Designing a small protein binder for a Bacteroidota glutathione peroxidase

Target, glutathione peroxidase from Bacteroidota: MKRLITTIFSILIMSSTYSQSFYQLSIQSIENKEIKMSDFKGKYILIVNVASYCGYTSQYADLQKLSEKYANKLVVLAVPCNQFGSQEPKSENEIKTFCEKKFDVSFPMTKKVNVKGNNQHPLYYWLTNKELNKLDDFDVSWNFNKFLISENGELISYFKSGVKPLDNQITDKLK

Starting binder, a 63-residue miniprotein: QDDQPPDNEEDRQEDLEGLREYAAENLEEGDREDARIIYEYALKHEQNPEIREALEKAIAILQ

Structure prediction before any mutation:
């Protein structure tokens, strides 16, 4: 009885924590509401770490255009992060106002989180760890790095900052 | 961890060029404070002394 109970308990613990699928992940929105990745099931998701004072910040305009053009197939999710050049010093309220006013952003945005290092958000731990994402190990190298997730929660591609949102490398995967 | 420069020289130059363009766009739109802040970010990582001097002058004008 004791050995059987211990074995079942160990299996259940290992089972419950052994693998975390993409759709079990969540992140807080910039409005302090939970965004569940499972809410986007059936659509592509382009996850982009962003900043307000970056050389790539003008990509917000094309991210909005991409989001509008592919609204039936794609969710753009922007993740504010201050880890690269300290280029996101604004508060969440200021970021939201800035993006809406300057770039007419209407796609979801998260709270400011770490995307790299020992304190990276669990979403980015999944995105950057081959054991979880089943594609490759990645390093978020700068602002406006992009991860494309398939309609069934599989990591498809990683793109560096210089790959623009409307680049064929991205849009060809949405066709 | 915070305040990391781009991984390589090409990315650093692309970010710097983008910052200067972004600042100019903000000036054209009348967003003087943001333009000044953007130029300050460019100055932080700019190594060319002539460009650094131009950035310092632009920042001073926008004070």
């Amino acid at each position: 009885m004791k050995r059987l109970i211990t074995t079942i308990f160990s299996i259940l613990i290992m089972s419950s924590t052994y693998s975390q699928s993409f759709y079990q992940l969540s992140i807080q929105s910039i409005e302090n509401k939970e965004i569940k990745m499972s809410d986007f099931k059936g659509k592509y998701i382009l996850i982009v770490n962003v900043a307000s004072y970056c050389g790539y910040t003008s990509q917000y305009a094309d991210l909005q255009k991409l989001s509008e053009k592919y609204a039936n197939k794609l969710v753009v999710l922007a993740v504010p992060c201050n880890q690269f050049g300290s280029q996101e010093p604004k508060s969440e309220n200021e970021i939201k106002t800035f993006c809406e006013k300057k770039f007419d952003v209407s796609f979801p945005m998260t709270k400011k989180v770490n995307v790299k290092g020992n304190n990276q958000h669990p979403l980015y731990y999944w995105l950057t760890n081959k054991e979880l994402n089943k594609l490759d190990d990645f390093d978020v190298s700068w602002n406006f790095n992009k991860f494309l997730i398939s309609e069934n929660g599989e990591l498809i591609s990683y793109f560096k900052s210089g790959v623009k949102p409307l680049d064929n490398q991205i849009t060809d995967k949405l066709k | 961890q915070d305040d990391q420069p781009p991984d390589n020289e090409e990315d650093r130059q692309e970010d710097l060029e983008g910052l200067r363009e972004y600042a100019a766009e903000n000036l054209e739109e009348g967003d003087r404070e943001d333009a000044r802040i953007i130029y300050e970010y460019a100055l932080k990582h700019e190594q060319n002394p002539e460009i650094r001097e131009a950035l310092e002058k632009a920042i001073a004008i926008l004070q």

Every structure and binding outcome here is a computer prediction rather than a measurement.

1. Problem: What does D7P/E29D/Y41F/H45W do to the starting binder? Solution: Predicted binding is stronger. In helix 2, H45 has no steady contact, whereas W45 packs against the target's G85, Q87 and W142. F41 keeps the packing on target Y53, S86 and Q87 but gives up a hydrogen bond. P7 removes a negative charge near target D139, and D29 preserves the salt bridge to target K102. Added packing and reduced repulsion may both help. This candidate becomes the template, the best design so far, on which further substitutions are made.

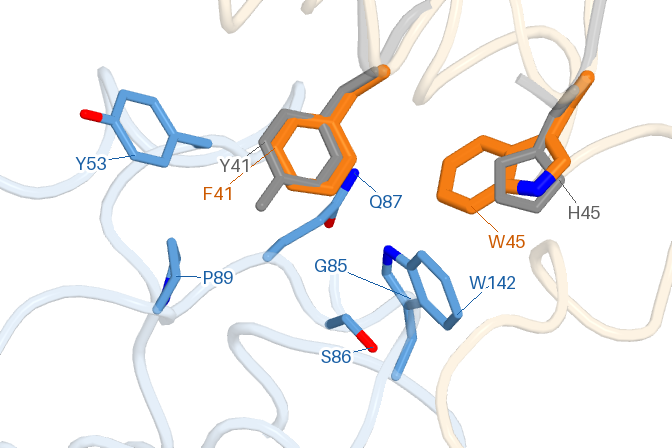
Y41F and H45W near target Y53, Q87 and W142, with old side chains gray, new ones orange and target residues blue. These views use one predicted model apiece and draw its polar contacts as dashes; the text counts only contacts that most of the models share.

2. Problem: How does E14M/G18N/N26Y/W45S fare? Solution: It ranks far lower than the template. M14 and Y26 still touch target Y56 and K102, respectively, but without hydrogen bonds, and little S45 loses the tryptophan's packing. These losses probably outweigh N18's new hydrogen bond to the target's G55 backbone.

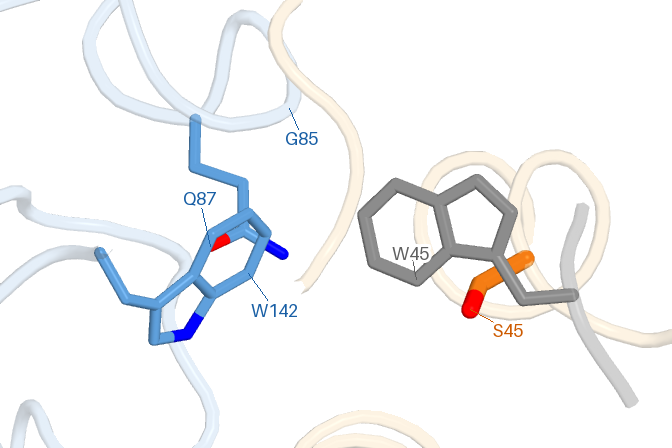
W45S beside target G85, Q87 and W142.

3. Problem: What happens with D3Y/Q4Y/P6L/D15Y? Solution: Predicted affinity drops sharply. In the binder's opening loop, Y3 gains contacts around target Q83, but Y4 and L6 have no steady partner. In helix 1, Y15 packs broadly and hydrogen-bonds to target Q87, yet loses the aspartate's bond to the target's G55 backbone. No single substitution can be blamed.

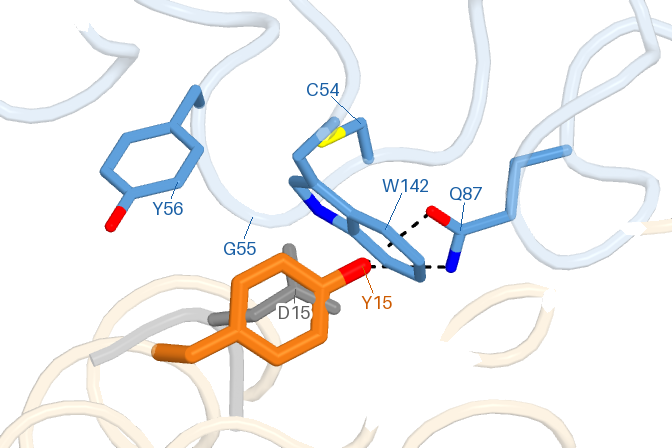
D15Y among target C54, G55, Y56, Q87 and W142.

4. Problem: What does F41L do in helix 2? Solution: This candidate is a much poorer predicted binder. F41 spans the target's Y53, S86 and Q87, while leucine packs only against Y53. Both side chains are hydrophobic, so the ring's reach and flat shape seem to matter.

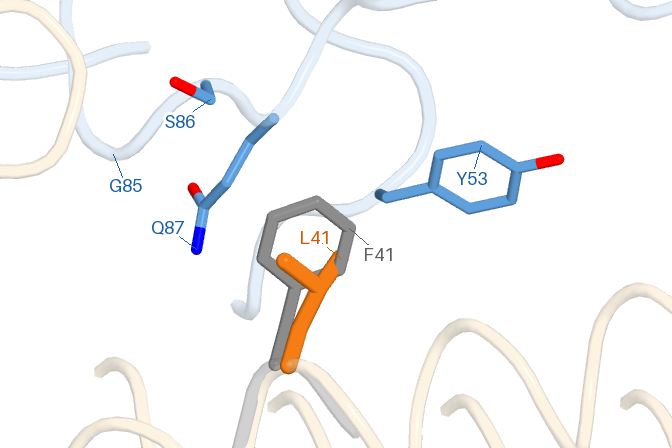
F41L beside target Y53, S86 and Q87.

5. Problem: How does the opening loop respond to P6Y? Solution: Predicted affinity is about the same, so the template stays. Tyrosine rests on target W142, as proline does. Nearby, binder D2 loses contacts while D3 and Q4 gain some, suggesting a loop with several comparable arrangements.

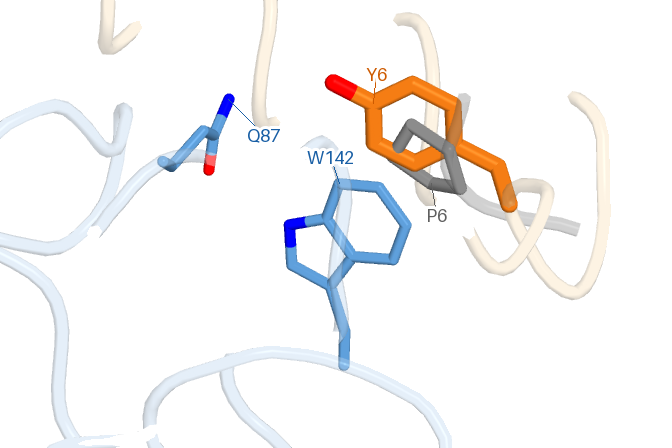
P6Y near target Q87 and W142.

6. Problem: Where does Q4K/D15Q/D29P/F41Y rank? Solution: Far lower, and its placement on the target is too uncertain to read contacts from. Q15 and P29 remove acidic groups that engage the target's G55 backbone and K102, and proline may disturb helix 1. Y41 is an unlikely sole cause, since the starting binder accommodates it.

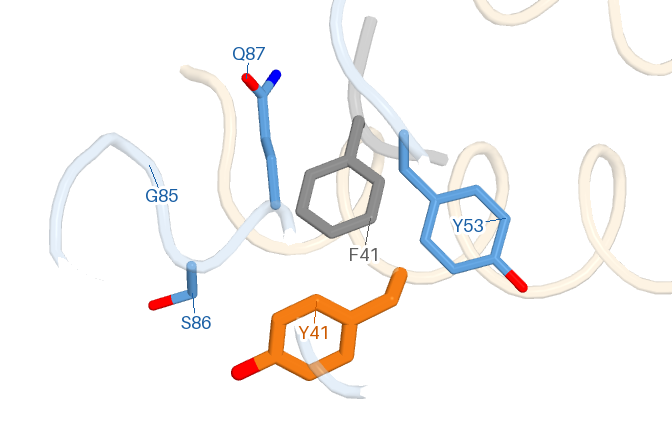
F41Y near target Y53, S86 and Q87, with the candidate laid onto the template's pose.

7. Problem: What is the effect of D34P in helix 2? Solution: Predicted binding is much weaker. D34 both hydrogen-bonds to and packs against target Y53, which proline only grazes. Losing the partner for that tyrosine's hydroxyl is a plausible cause, though proline may also alter the helix.

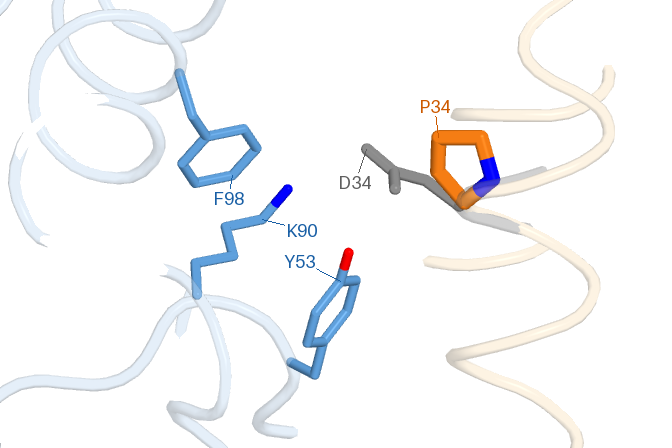
D34P with target Y53, K90 and F98.

8. Problem: How does D3S/N8R/F41H/K44R compare with the template? Solution: Predicted affinity is far lower. H41 retains target Y53 and Q87 but loses S86, R8 puts a positive charge near target K160, and S3 has no steady contact. R44 gains a hydrogen bond to the target's G85 backbone, apparently too little to compensate.

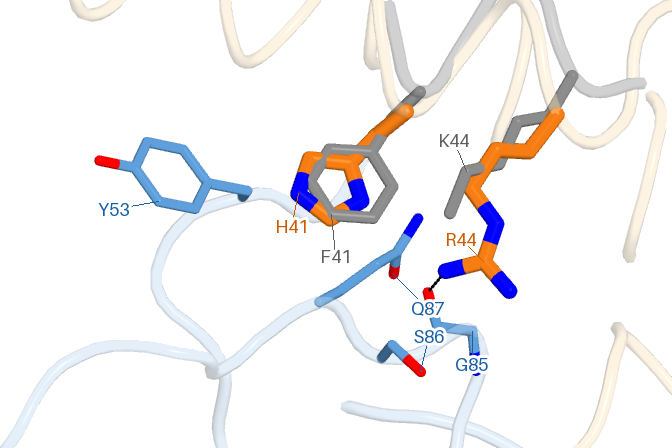
F41H and K44R beside target Y53, G85, S86 and Q87.

9. Problem: What does D2T change near the binder's N-terminus? Solution: The ranking barely moves, and the template keeps D2. Threonine gives up packing on target Q83 but retains the backbone hydrogen bonds to target G85 and S86. These need no particular side chain, which may explain the tolerance.

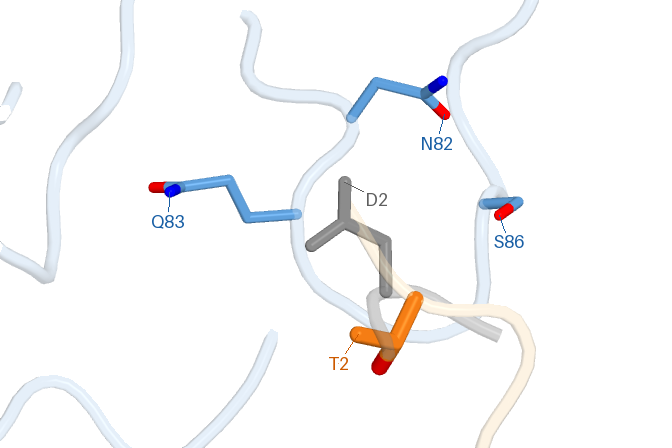
D2T near target N82, Q83 and S86.

10. Problem: What follows from L19V in helix 1? Solution: Predicted affinity decreases. Leucine lies against the target's C54 and G55, whereas the shorter valine just brushes G55. Glycine leaves its backbone exposed, and covering it seems to take leucine's length.

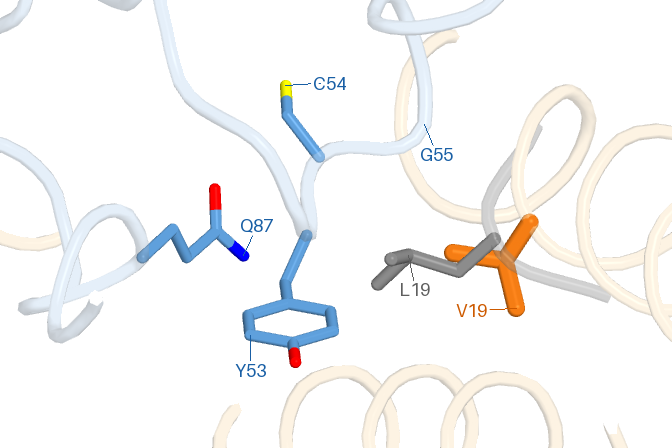
L19V beside target C54 and G55.

11. Problem: How does I37A play out in helix 2? Solution: The candidate is a poorer predicted binder. Alanine still touches target Y53, but a methyl group presumably covers less of the ring than isoleucine does.

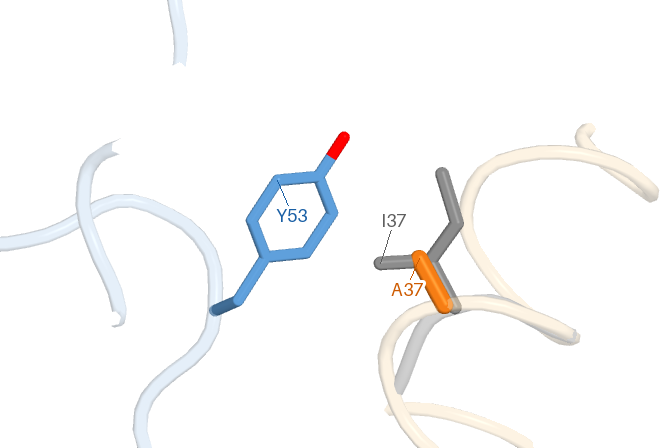
I37A next to target Y53.

12. Problem: What about K44T, further along that helix? Solution: Predicted binding is essentially unchanged, and K44 stays. The lysine only skims target G85, so little seems lost when threonine makes no steady contact.

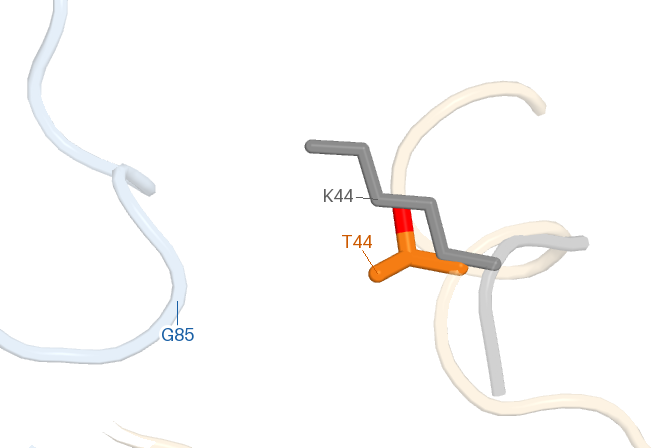
K44T near target G85.

13. Problem: What does P6M do in the opening loop? Solution: It ranks lower. Methionine still packs on target W142, while binder D2 loses its contacts. P6Y loses those too without a penalty, though it gains others nearby. A ring may suit position 6 better than a flexible chain, but the contacts do not settle this.

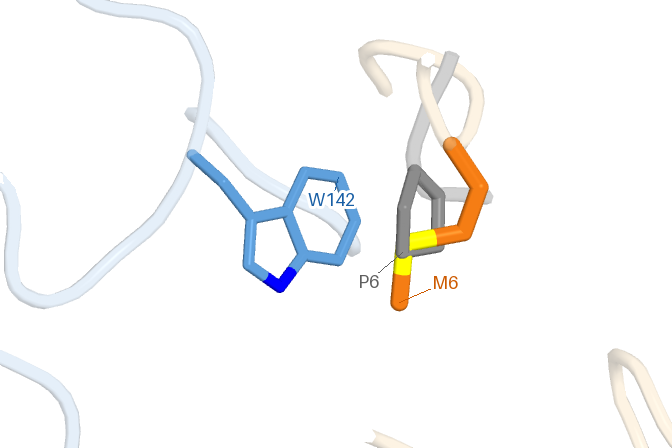
P6M against target W142.

14. Problem: How does G18Q/Y22L/E28R/I37M perform? Solution: Predicted binding is far weaker. Y22 hydrogen-bonds to the target's S52 backbone and packs on T57, whereas L22 has no hydroxyl and touches that area only lightly. Q18 packs on target G55, M37 stays on target Y53, and R28 makes no steady contact. Y22L is a natural suspect, but it is not tested alone.

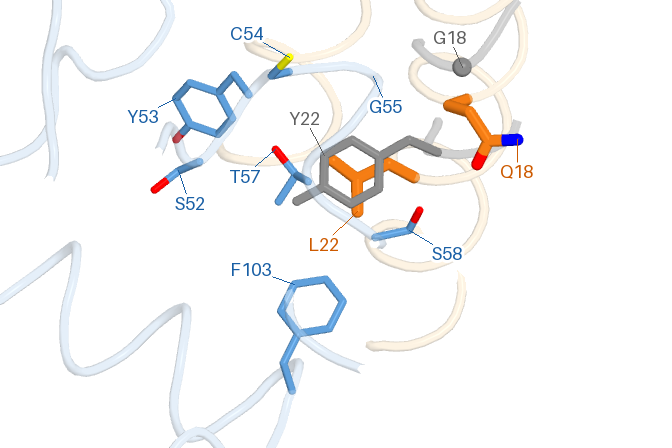
Y22L and G18Q near target S52, G55, T57 and F103.

15. Problem: What comes of L16A in helix 1? Solution: Predicted affinity increases. Neither leucine nor alanine touches the target steadily, so direct contacts do not explain the gain. Elsewhere, some contacts are lost, while binder Q4 gains backbone hydrogen bonds to target Q83 and G85, hinting at an indirect adjustment. This candidate becomes the template.

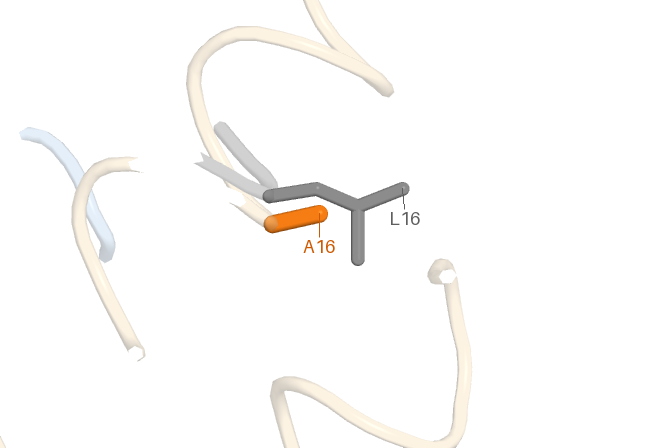
L16A, with no target residue close enough to draw.

16. Problem: What does D15E do next door? Solution: It makes a better predicted binder. Glutamate keeps the aspartate's hydrogen bonds to the target's G55 backbone and Q87, along with its packing on W142. It adds a hydrogen bond to target W142 and packing on C54. The extra methylene probably lets the same acidic group reach more partners. This candidate becomes the template.

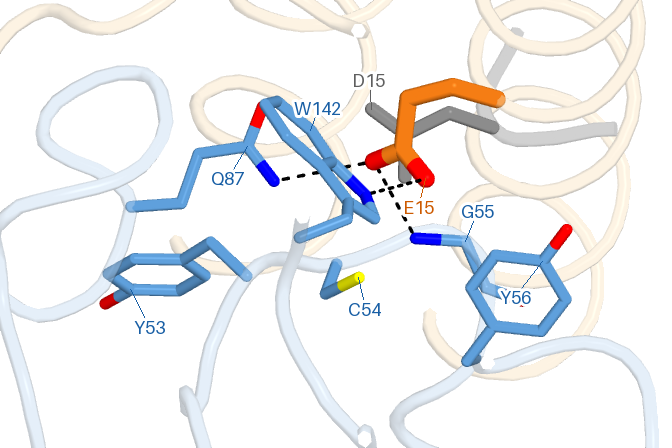
D15E among target C54, G55, Q87 and W142.

The best design overall carries D7P/D15E/L16A/E29D/Y41F/H45W. It ranks far higher than the starting binder, and its interface is predicted with confidence.

Final binder: QDDQPPPNEEDRQEEAEGLREYAAENLEDGDREDARIIYEFALKWEQNPEIREALEKAIAILQ

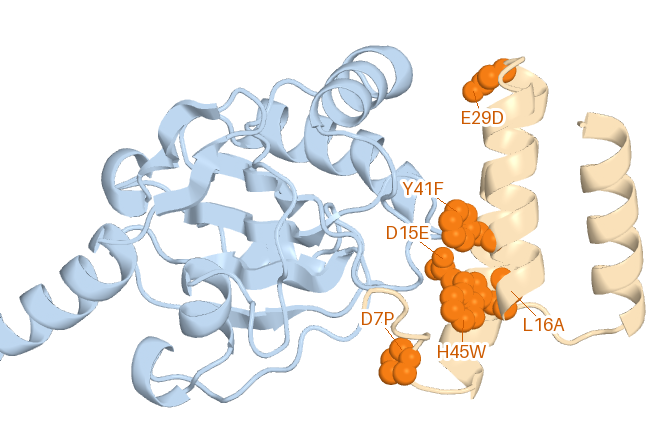
The whole final complex, with the target pale blue, the binder pale orange and side chains that differ from the start as orange spheres.

For this target, the predictions favor surrounding its Y53 with binder helix 2: a hydrogen-bonding aspartate at 34, sizeable hydrophobic residues at 37 and 38, and phenylalanine at 41, which also reaches target S86 and Q87. Tryptophan at 45 extends that surface to target G85 and W142, although its contribution is never isolated.

On helix 1, they favor glutamate at 15 to link the target's G55, Q87 and W142, alanine over leucine at 16, and leucine at 19 to cover target C54 and G55. The best design also keeps E14 bonded to target Y56, Y22 against target S52 and T57, and N26, D29 and D31 around target K102, all with less direct support. Positions 2 and 44 tolerate threonine, and position 6 accepts proline or tyrosine.

The predictions argue against shrinking the side chains at 19, 37 or 41, proline at 34 and methionine at 6. More tentatively, they discourage removing the acid at 15 or placing like charges near target D139 and K160.